Interviewer: This site on an EF-hand domain-containing protein from Bdelloidea mixes charged side chains with oily ones, so a binder must satisfy both at close quarters.

The target is: MANTLTNAQRRELKDAFDVFDTDGSGKISHRELGNIFKALNVKVDDNQLKHLVNEMDTNGSGQIEFDEFCRVMAETYFKSYSQDELRVAFRQFDQDGSGYIQAQELESIMQKMGRRYNKDEIDAMVRSLDKSGDGKIGFDEFVQLFK

The starting minibinder is: SYLKDKYLERFLKNGNFDKFEEFLEEVYQEVLKRYNLSEEQKKKLKNLKKRTIKGKRVVERKAKRPGGLNKEQKRESLIFLFEYYLDSIEKIIQ

The two are predicted to dock like this:
Amino acid sequence: MANTLTNAQRRELKDAFDVFDTDGSGKISHRELGNIFKALNVKVDDNQLKHLVNEMDTNGSGQIEFDEFCRVMAETYFKSYSQDELRVAFRQFDQDGSGYIQAQELESIMQKMGRRYNKDEIDAMVRSLDKSGDGKIGFDEFVQLFK
Amino acid sequence: SYLKDKYLERFLKNGNFDKFEEFLEEVYQEVLKRYNLSEEQKKKLKNLKKRTIKGKRVVERKAKRPGGLNKEQKRESLIFLFEYYLDSIEKIIQ
Repeated sequence: MANTLTNAQRRELKDAFDVFDTDGSGKISHRELGNIFKALNVKVDDNQLKHLVNEMDTNGSGQIEFDEFCRVMAETYFKSYSQDELRVAFRQFDQDGSGYIQAQELESIMQKMGRRYNKDEIDAMVRSLDKSGDGKIGFDEFVQLFK
Repeated sequence: SYLKDKYLERFLKNGNFDKFEEFLEEVYQEVLKRYNLSEEQKKKLKNLKKRTIKGKRVVERKAKRPGGLNKEQKRESLIFLFEYYLDSIEKIIQ
């Protein structure tokens, strides 16, 4: 079976995929995967893209089927976490037990949880969540990134 | 290309991109007027416009989520979609 995505998440991926599925076949080329990531503003380098292509094109056909795309995106991009899992991840970086992590640690946490963002994206997240402007992220603010 | 020369700079100057669909429609009508398209080409063009509007909606939904897209990221995604739209039209009209 394809994945654990919600219907809303699957629809969002379908809409993005459909932009580049010109003949409606449910398949896109490896090059068009890069286009989907640009439309979703997902920053991947060439090695990351090659890895994802290999995971998605399981039969080596040179084309990526929508169900294959969904499976990989469910496990990487849309992976869902319980609040307990988020608290465990957060506590690993809240070394002093204050209930806060440093903004500069956010990239490492997101990477450990299978979500990859470049520095500009992380800075944007910090700006949207750091109400006090002190460079610290509380657990409740951190949880908002996963909803 | 003619379409990029005519539309891209004006699109880029629209800072909030609230007129994205208006730009798609304007280009669509210009292409219909300027080129003598087959019925198959017209269907592909209409399909492309519809798919590109879906892409804009995906970007908008992602931008609304906490930690989604900041203004510059949203701009990058919409510029990419508009350029893709223009490039795809060039392929259709050949």

Designer: All structures and binding effects here, however plausible, are computed rather than measured. Each candidate is compared with the reference, the best design so far.

Interviewer: The binder's Phe17, in a loop, has no steady target contact. How does Phe17Met look for binding?

Designer: Unremarkable, with predicted binding about unchanged. Methionine finds no lasting partner either, so the reference stands.

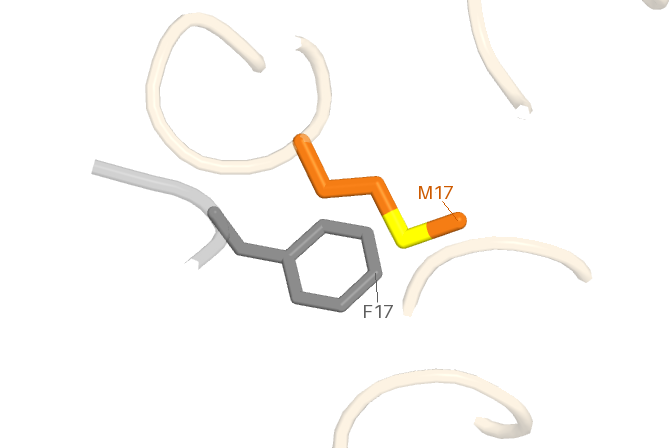
Phe17Met has no target residue near enough to draw; close-ups show the old side chain in gray, the new in orange and target residues in blue. Here and below, any dashes link polar atoms that lie close in one sampled model; the text counts only contacts that most of the models share.

Interviewer: Gln73, in the binder's fourth helix, touches target Asn41 and Glu121, and its backbone hydrogen-bonds to Asn41. Does Gln73Glu make the binder less effective?

Designer: No, about equally effective in the model, and it is not kept. The Glu121 contact and two polar links elsewhere go, but the backbone bond survives, probably because it needs no particular side chain.

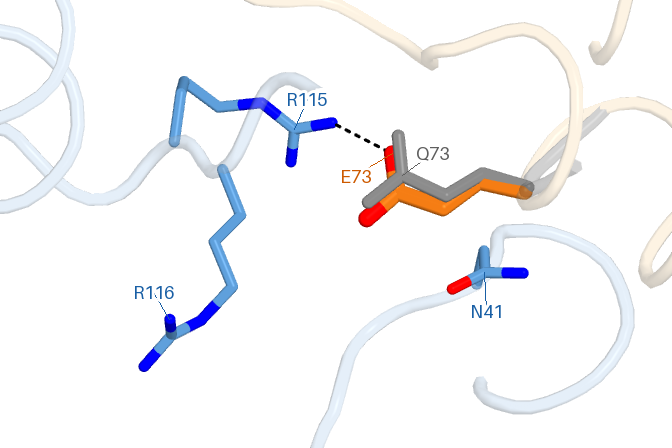
Gln73Glu with target Asn41, Arg115 and Arg116, the old binder overlaid on the new pose.

Interviewer: On the same helix, Phe80 rests against target Phe20, Asn35, Lys38 and Ala39. Would Phe80Leu be worth keeping?

Designer: No, predicted binding declines sharply. Leucine reaches only Lys38, and the binder's Lys62 and Gln73 lose hydrogen bonds. Being oily is apparently insufficient without the ring's reach.

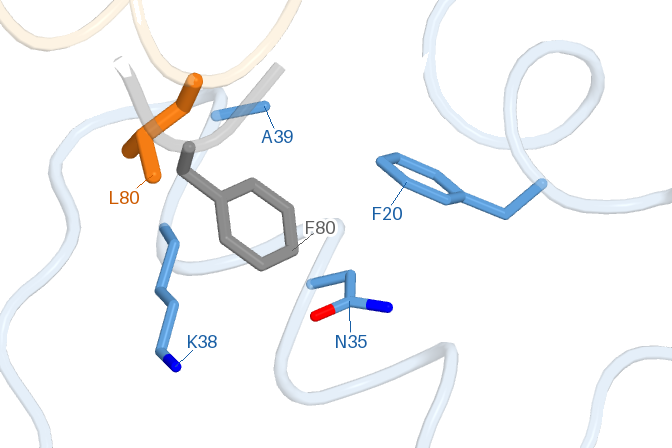
Phe80Leu with target Phe20, Asn35, Lys38 and Ala39.

Interviewer: Which direction does affinity move if that ring is replaced through Phe80Met?

Designer: Downward, by prediction. Methionine retains target Phe20, Lys38 and Ala39 but misses Asn35. A flexible chain likely imitates a broad, flat ring only partly.

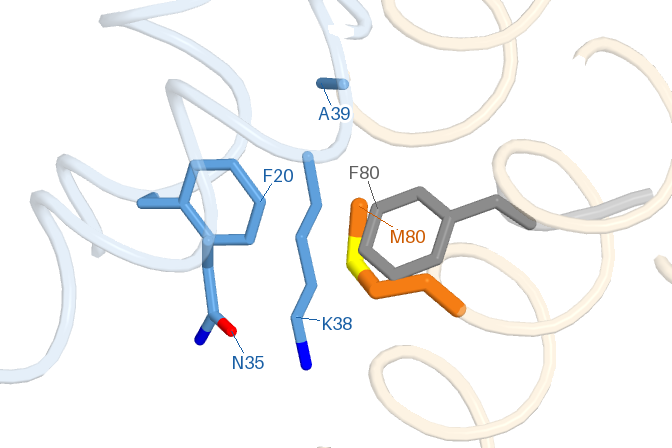
Phe80Met beside target Phe20, Asn35, Lys38 and Ala39.

Interviewer: Is Phe80Gln, at that same patch, better, worse or the same as the reference?

Designer: Far worse in the prediction, with no reliable placement of the binder. Its contacts cannot be read, but a polar amide probably makes a poor partner for target Phe20 and Ala39.

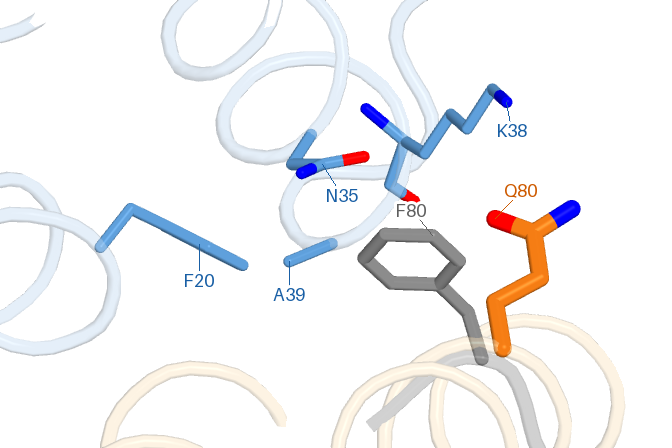
Phe80Gln near target Phe20, Asn35, Lys38 and Ala39.

Interviewer: Val59, in the binder's third helix, just grazes target Ala39. Does Val59Arg do anything to binding?

Designer: Yes, it greatly weakens predicted binding, and the model cannot settle on an arrangement. Perhaps there is no room for a long, charged side chain. Light contact does not guarantee freedom to change.

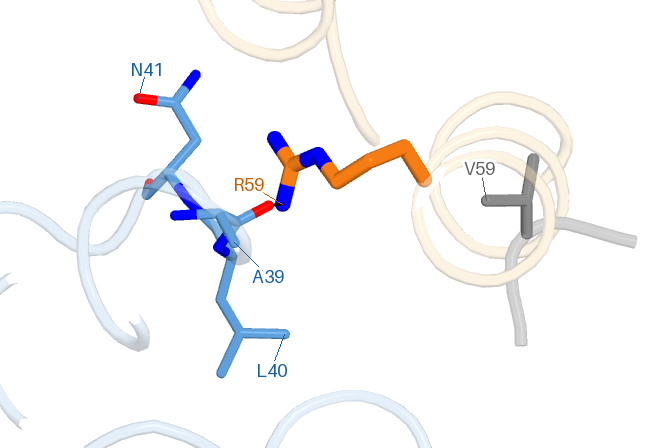
Val59Arg with target Ala39, Leu40 and Asn41.

Interviewer: Back at the binder's Phe80, against the patch around target Phe20, how does Phe80Trp look?

Designer: Poor; predicted binding deteriorates. Tryptophan keeps target Phe20, Asn35 and Lys38 but loses Ala39, while the binder's Gln73 and Glu76 lose their bonds to Asn41. The larger ring may shift the helix. Phenylalanine stays, seemingly the best fit in size and shape.

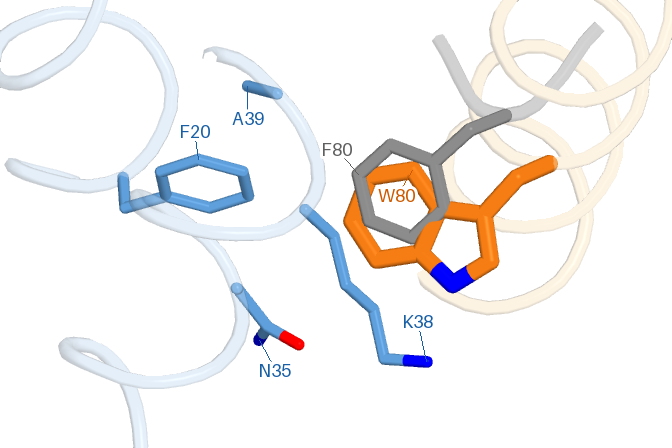
Phe80Trp among target Phe20, Asn35, Lys38 and Ala39.

Interviewer: Thr52, in the binder's third helix, has no lasting target contact. Does Thr52Ile make it less effective?

Designer: No, more effective by prediction, and this candidate becomes the reference. Isoleucine brushes target Val19. A nonpolar group may suit that neighbor better than a hydroxyl does, though so faint a contact hardly explains the gain.

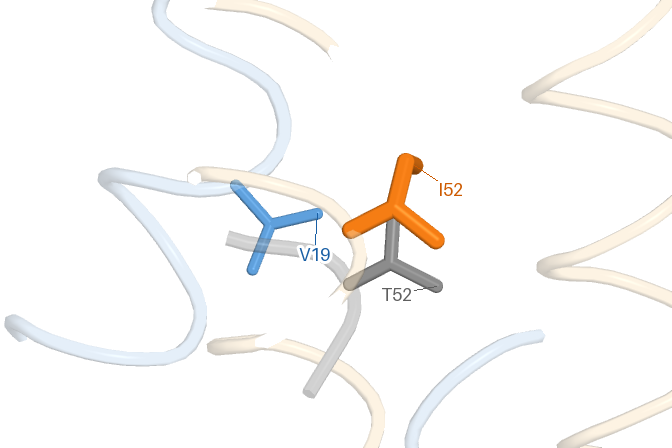
Thr52Ile beside target Val19.

Interviewer: The binder's Val58, further along that helix, sits against target Asp15 and Ala16. Would Val58Ala be worth keeping?

Designer: Yes, predicted binding improves, so it joins Ile52 in the reference. Alanine touches both and adds target Glu12, while the binder's Arg51 picks up contact with Asp18 and Thr22. A smaller side chain plausibly lets the helices nestle closer.

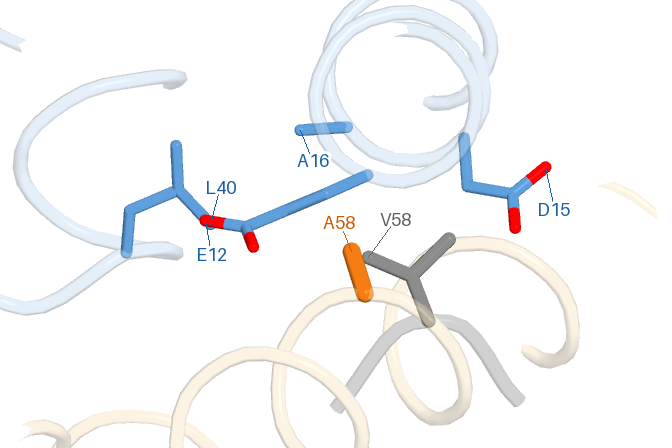
Val58Ala with target Glu12, Asp15, Ala16 and Leu40.

Interviewer: Next door, the binder's Arg57 only skims target Asp15. Which way does affinity move with Arg57His?

Designer: Computed affinity stays about put, as does the reference. Histidine skims Asp15 too, suggesting that arginine's charge contributes little here.

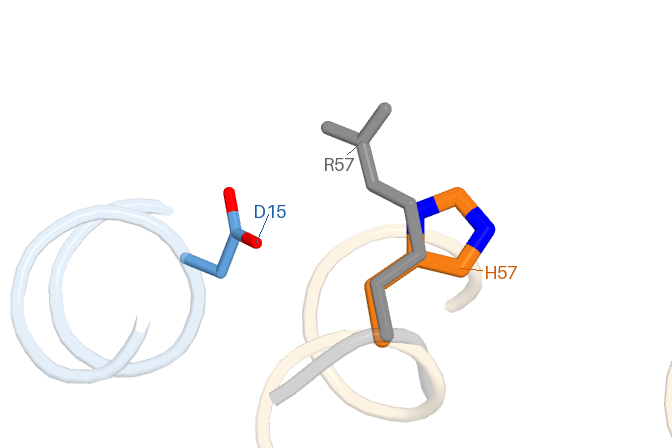
Arg57His beside target Asp15.

Interviewer: The binder's Gln73 still touches target Asn41 and bonds to it through the backbone. Is Gln73Asp better, worse or the same?

Designer: About the same in the model, and not adopted. Aspartate preserves both interactions, as glutamate does, so the backbone seems to matter most.

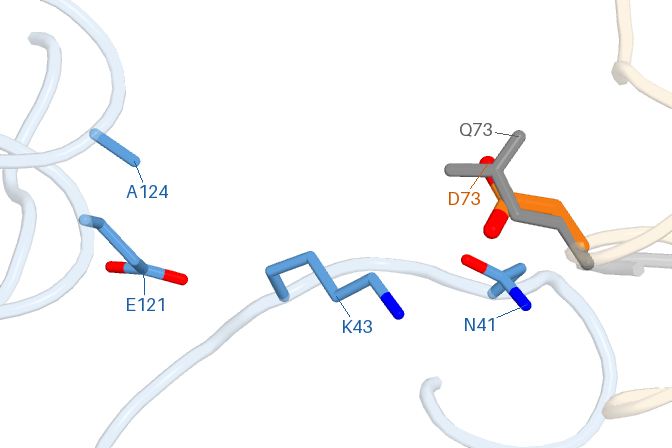
Gln73Asp with target Asn41, Lys43, Glu121 and Ala124.

Interviewer: The binder's Ile52 lightly touches target Val19. Does Ile52Leu do anything?

Designer: Not really; it is predicted to be neutral, and isoleucine stays. Leucine makes the same faint contact, although the binder's Leu81 loses touch with Val19. Either nonpolar shape appears acceptable.

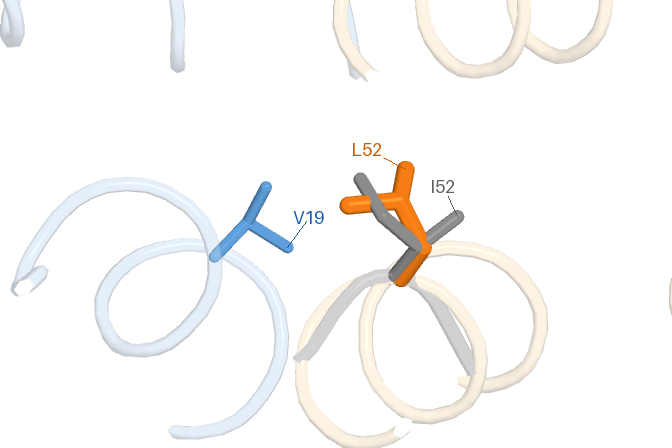
Ile52Leu beside target Val19.

Interviewer: Arg51, in the binder's third helix, lies against target Asp18 and Thr22 and hydrogen-bonds to the backbone of Val19. How does Arg51Glu look?

Designer: Poor; modelled binding deteriorates. Those interactions vanish, and a negative charge now sits near Asp18. Glutamate cannot donate that hydrogen bond, and repulsion probably adds to the cost.

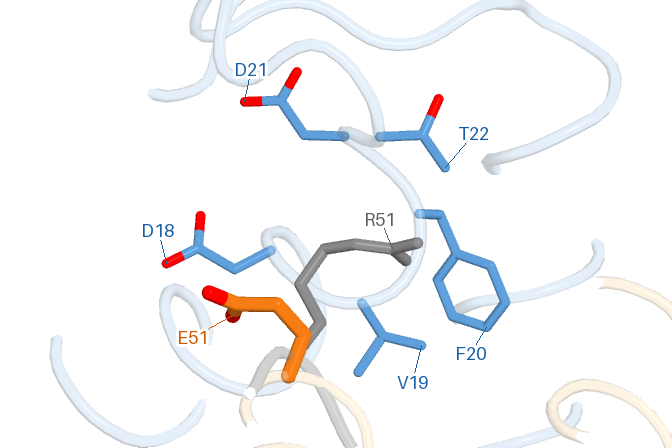
Arg51Glu with target Asp18, Val19, Phe20, Asp21 and Thr22.

Interviewer: The binder's Ala58 meets target Glu12, Asp15 and Ala16. Does Ala58Ile make it less effective?

Designer: Yes, far less by prediction. Isoleucine touches only Asp15, and the binder's Arg51 and Arg61 lose contacts too. With alanine ahead of both valine and isoleucine, branched bulk likely props the helices apart.

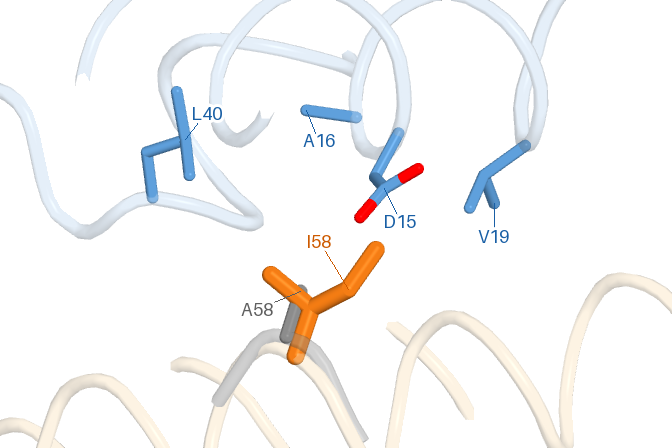
Ala58Ile with target Asp15, Ala16, Val19 and Leu40, the old binder overlaid on the new pose.

Interviewer: Arg65, in a binder loop, forms a salt bridge with target Glu12. Would Arg65Asn be worth keeping?

Designer: No, predicted binding declines. Short, neutral asparagine scarcely reaches Glu12, and the binder's Lys62 loses its bond to the backbone of target Leu40. The missing charge pair is the likely cause.

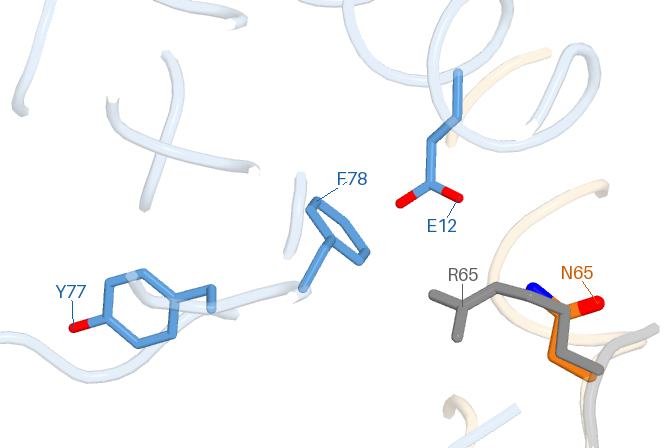
Arg65Asn with target Glu12, Tyr77 and Phe78.

Interviewer: Leu69, in the same loop, leans on target Asn41. Where does affinity go with Leu69Phe?

Designer: Essentially nowhere in the model, so leucine stays. The ring touches target Leu40 as well as Asn41, but extra contact need not bring a benefit.

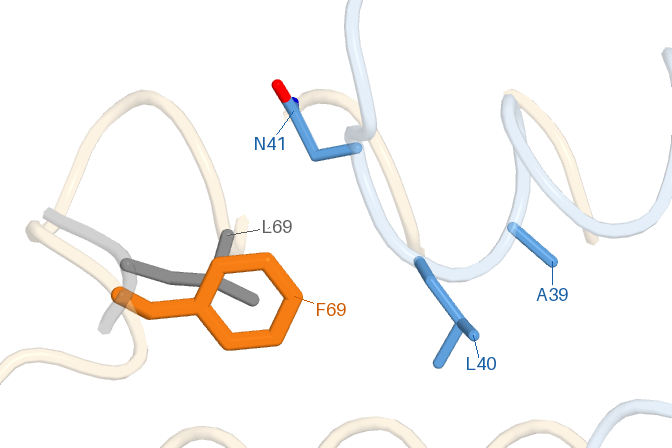
Leu69Phe with target Ala39, Leu40 and Asn41.

Interviewer: Asn47, in the binder's third helix, grazes target Thr22. Is Asn47Asp better, worse or the same?

Designer: The same, or nearly, by prediction, and it is not carried forward. Aspartate grazes Thr22 too, probably too peripherally for its charge to matter.

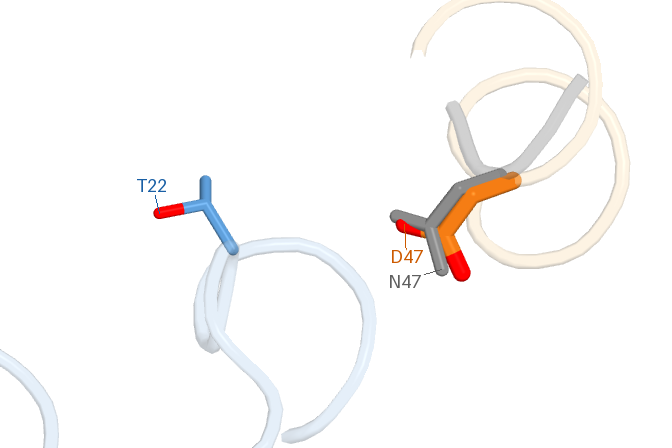
Asn47Asp beside target Thr22.

Interviewer: Which design is best overall?

Designer: The one carrying Thr52Ile and Val58Ala, with a confidently modelled interface and far better predicted binding than the start.

Its sequence is: SYLKDKYLERFLKNGNFDKFEEFLEEVYQEVLKRYNLSEEQKKKLKNLKKRIIKGKRAVERKAKRPGGLNKEQKRESLIFLFEYYLDSIEKIIQ

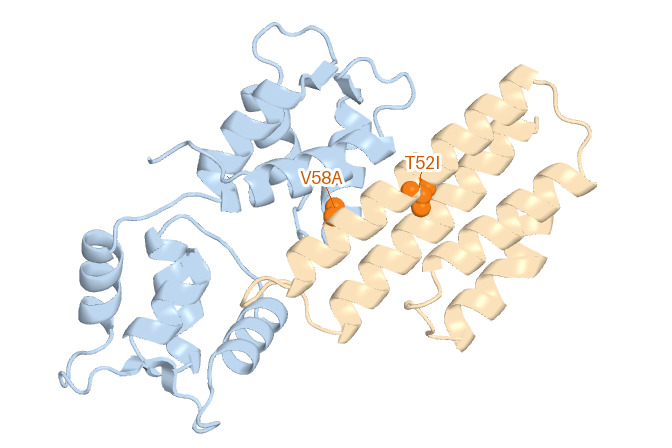
The final complex, with the target in pale blue, the binder in pale orange and the side chains that differ from the start as orange spheres.

Interviewer: What does this target want from a binder?

Designer: The predictions favor two helices with different jobs. The binder's third helix meets the target's acidic residues with positive ones: Arg51 and Lys54 at Asp18, Arg61 at Asp15, and Arg65, from the following loop, at Glu12. Lys62 adds hydrogen bonds to target Leu40 and Tyr77. Of these binder positions, only 51 and 65 are tested, and both prefer arginine to its replacement. Among them, position 58 does best small, and position 52 with isoleucine or leucine.

The fourth helix covers the oily patch, with Phe80 against target Phe20 and Ala39, and Leu81 and Tyr84 against Val19. Beside that patch, the backbone at binder position 73 bonds to target Asn41, and Glu76 pairs with target Lys43.

Binder positions 17, 47, 57, 69 and 73 tolerate the replacements tried. The predictions argue against branched bulk at 58, arginine at 59, an acid at 51, losing the salt bridge at 65, and trading Phe80 for a smaller, larger or polar side chain.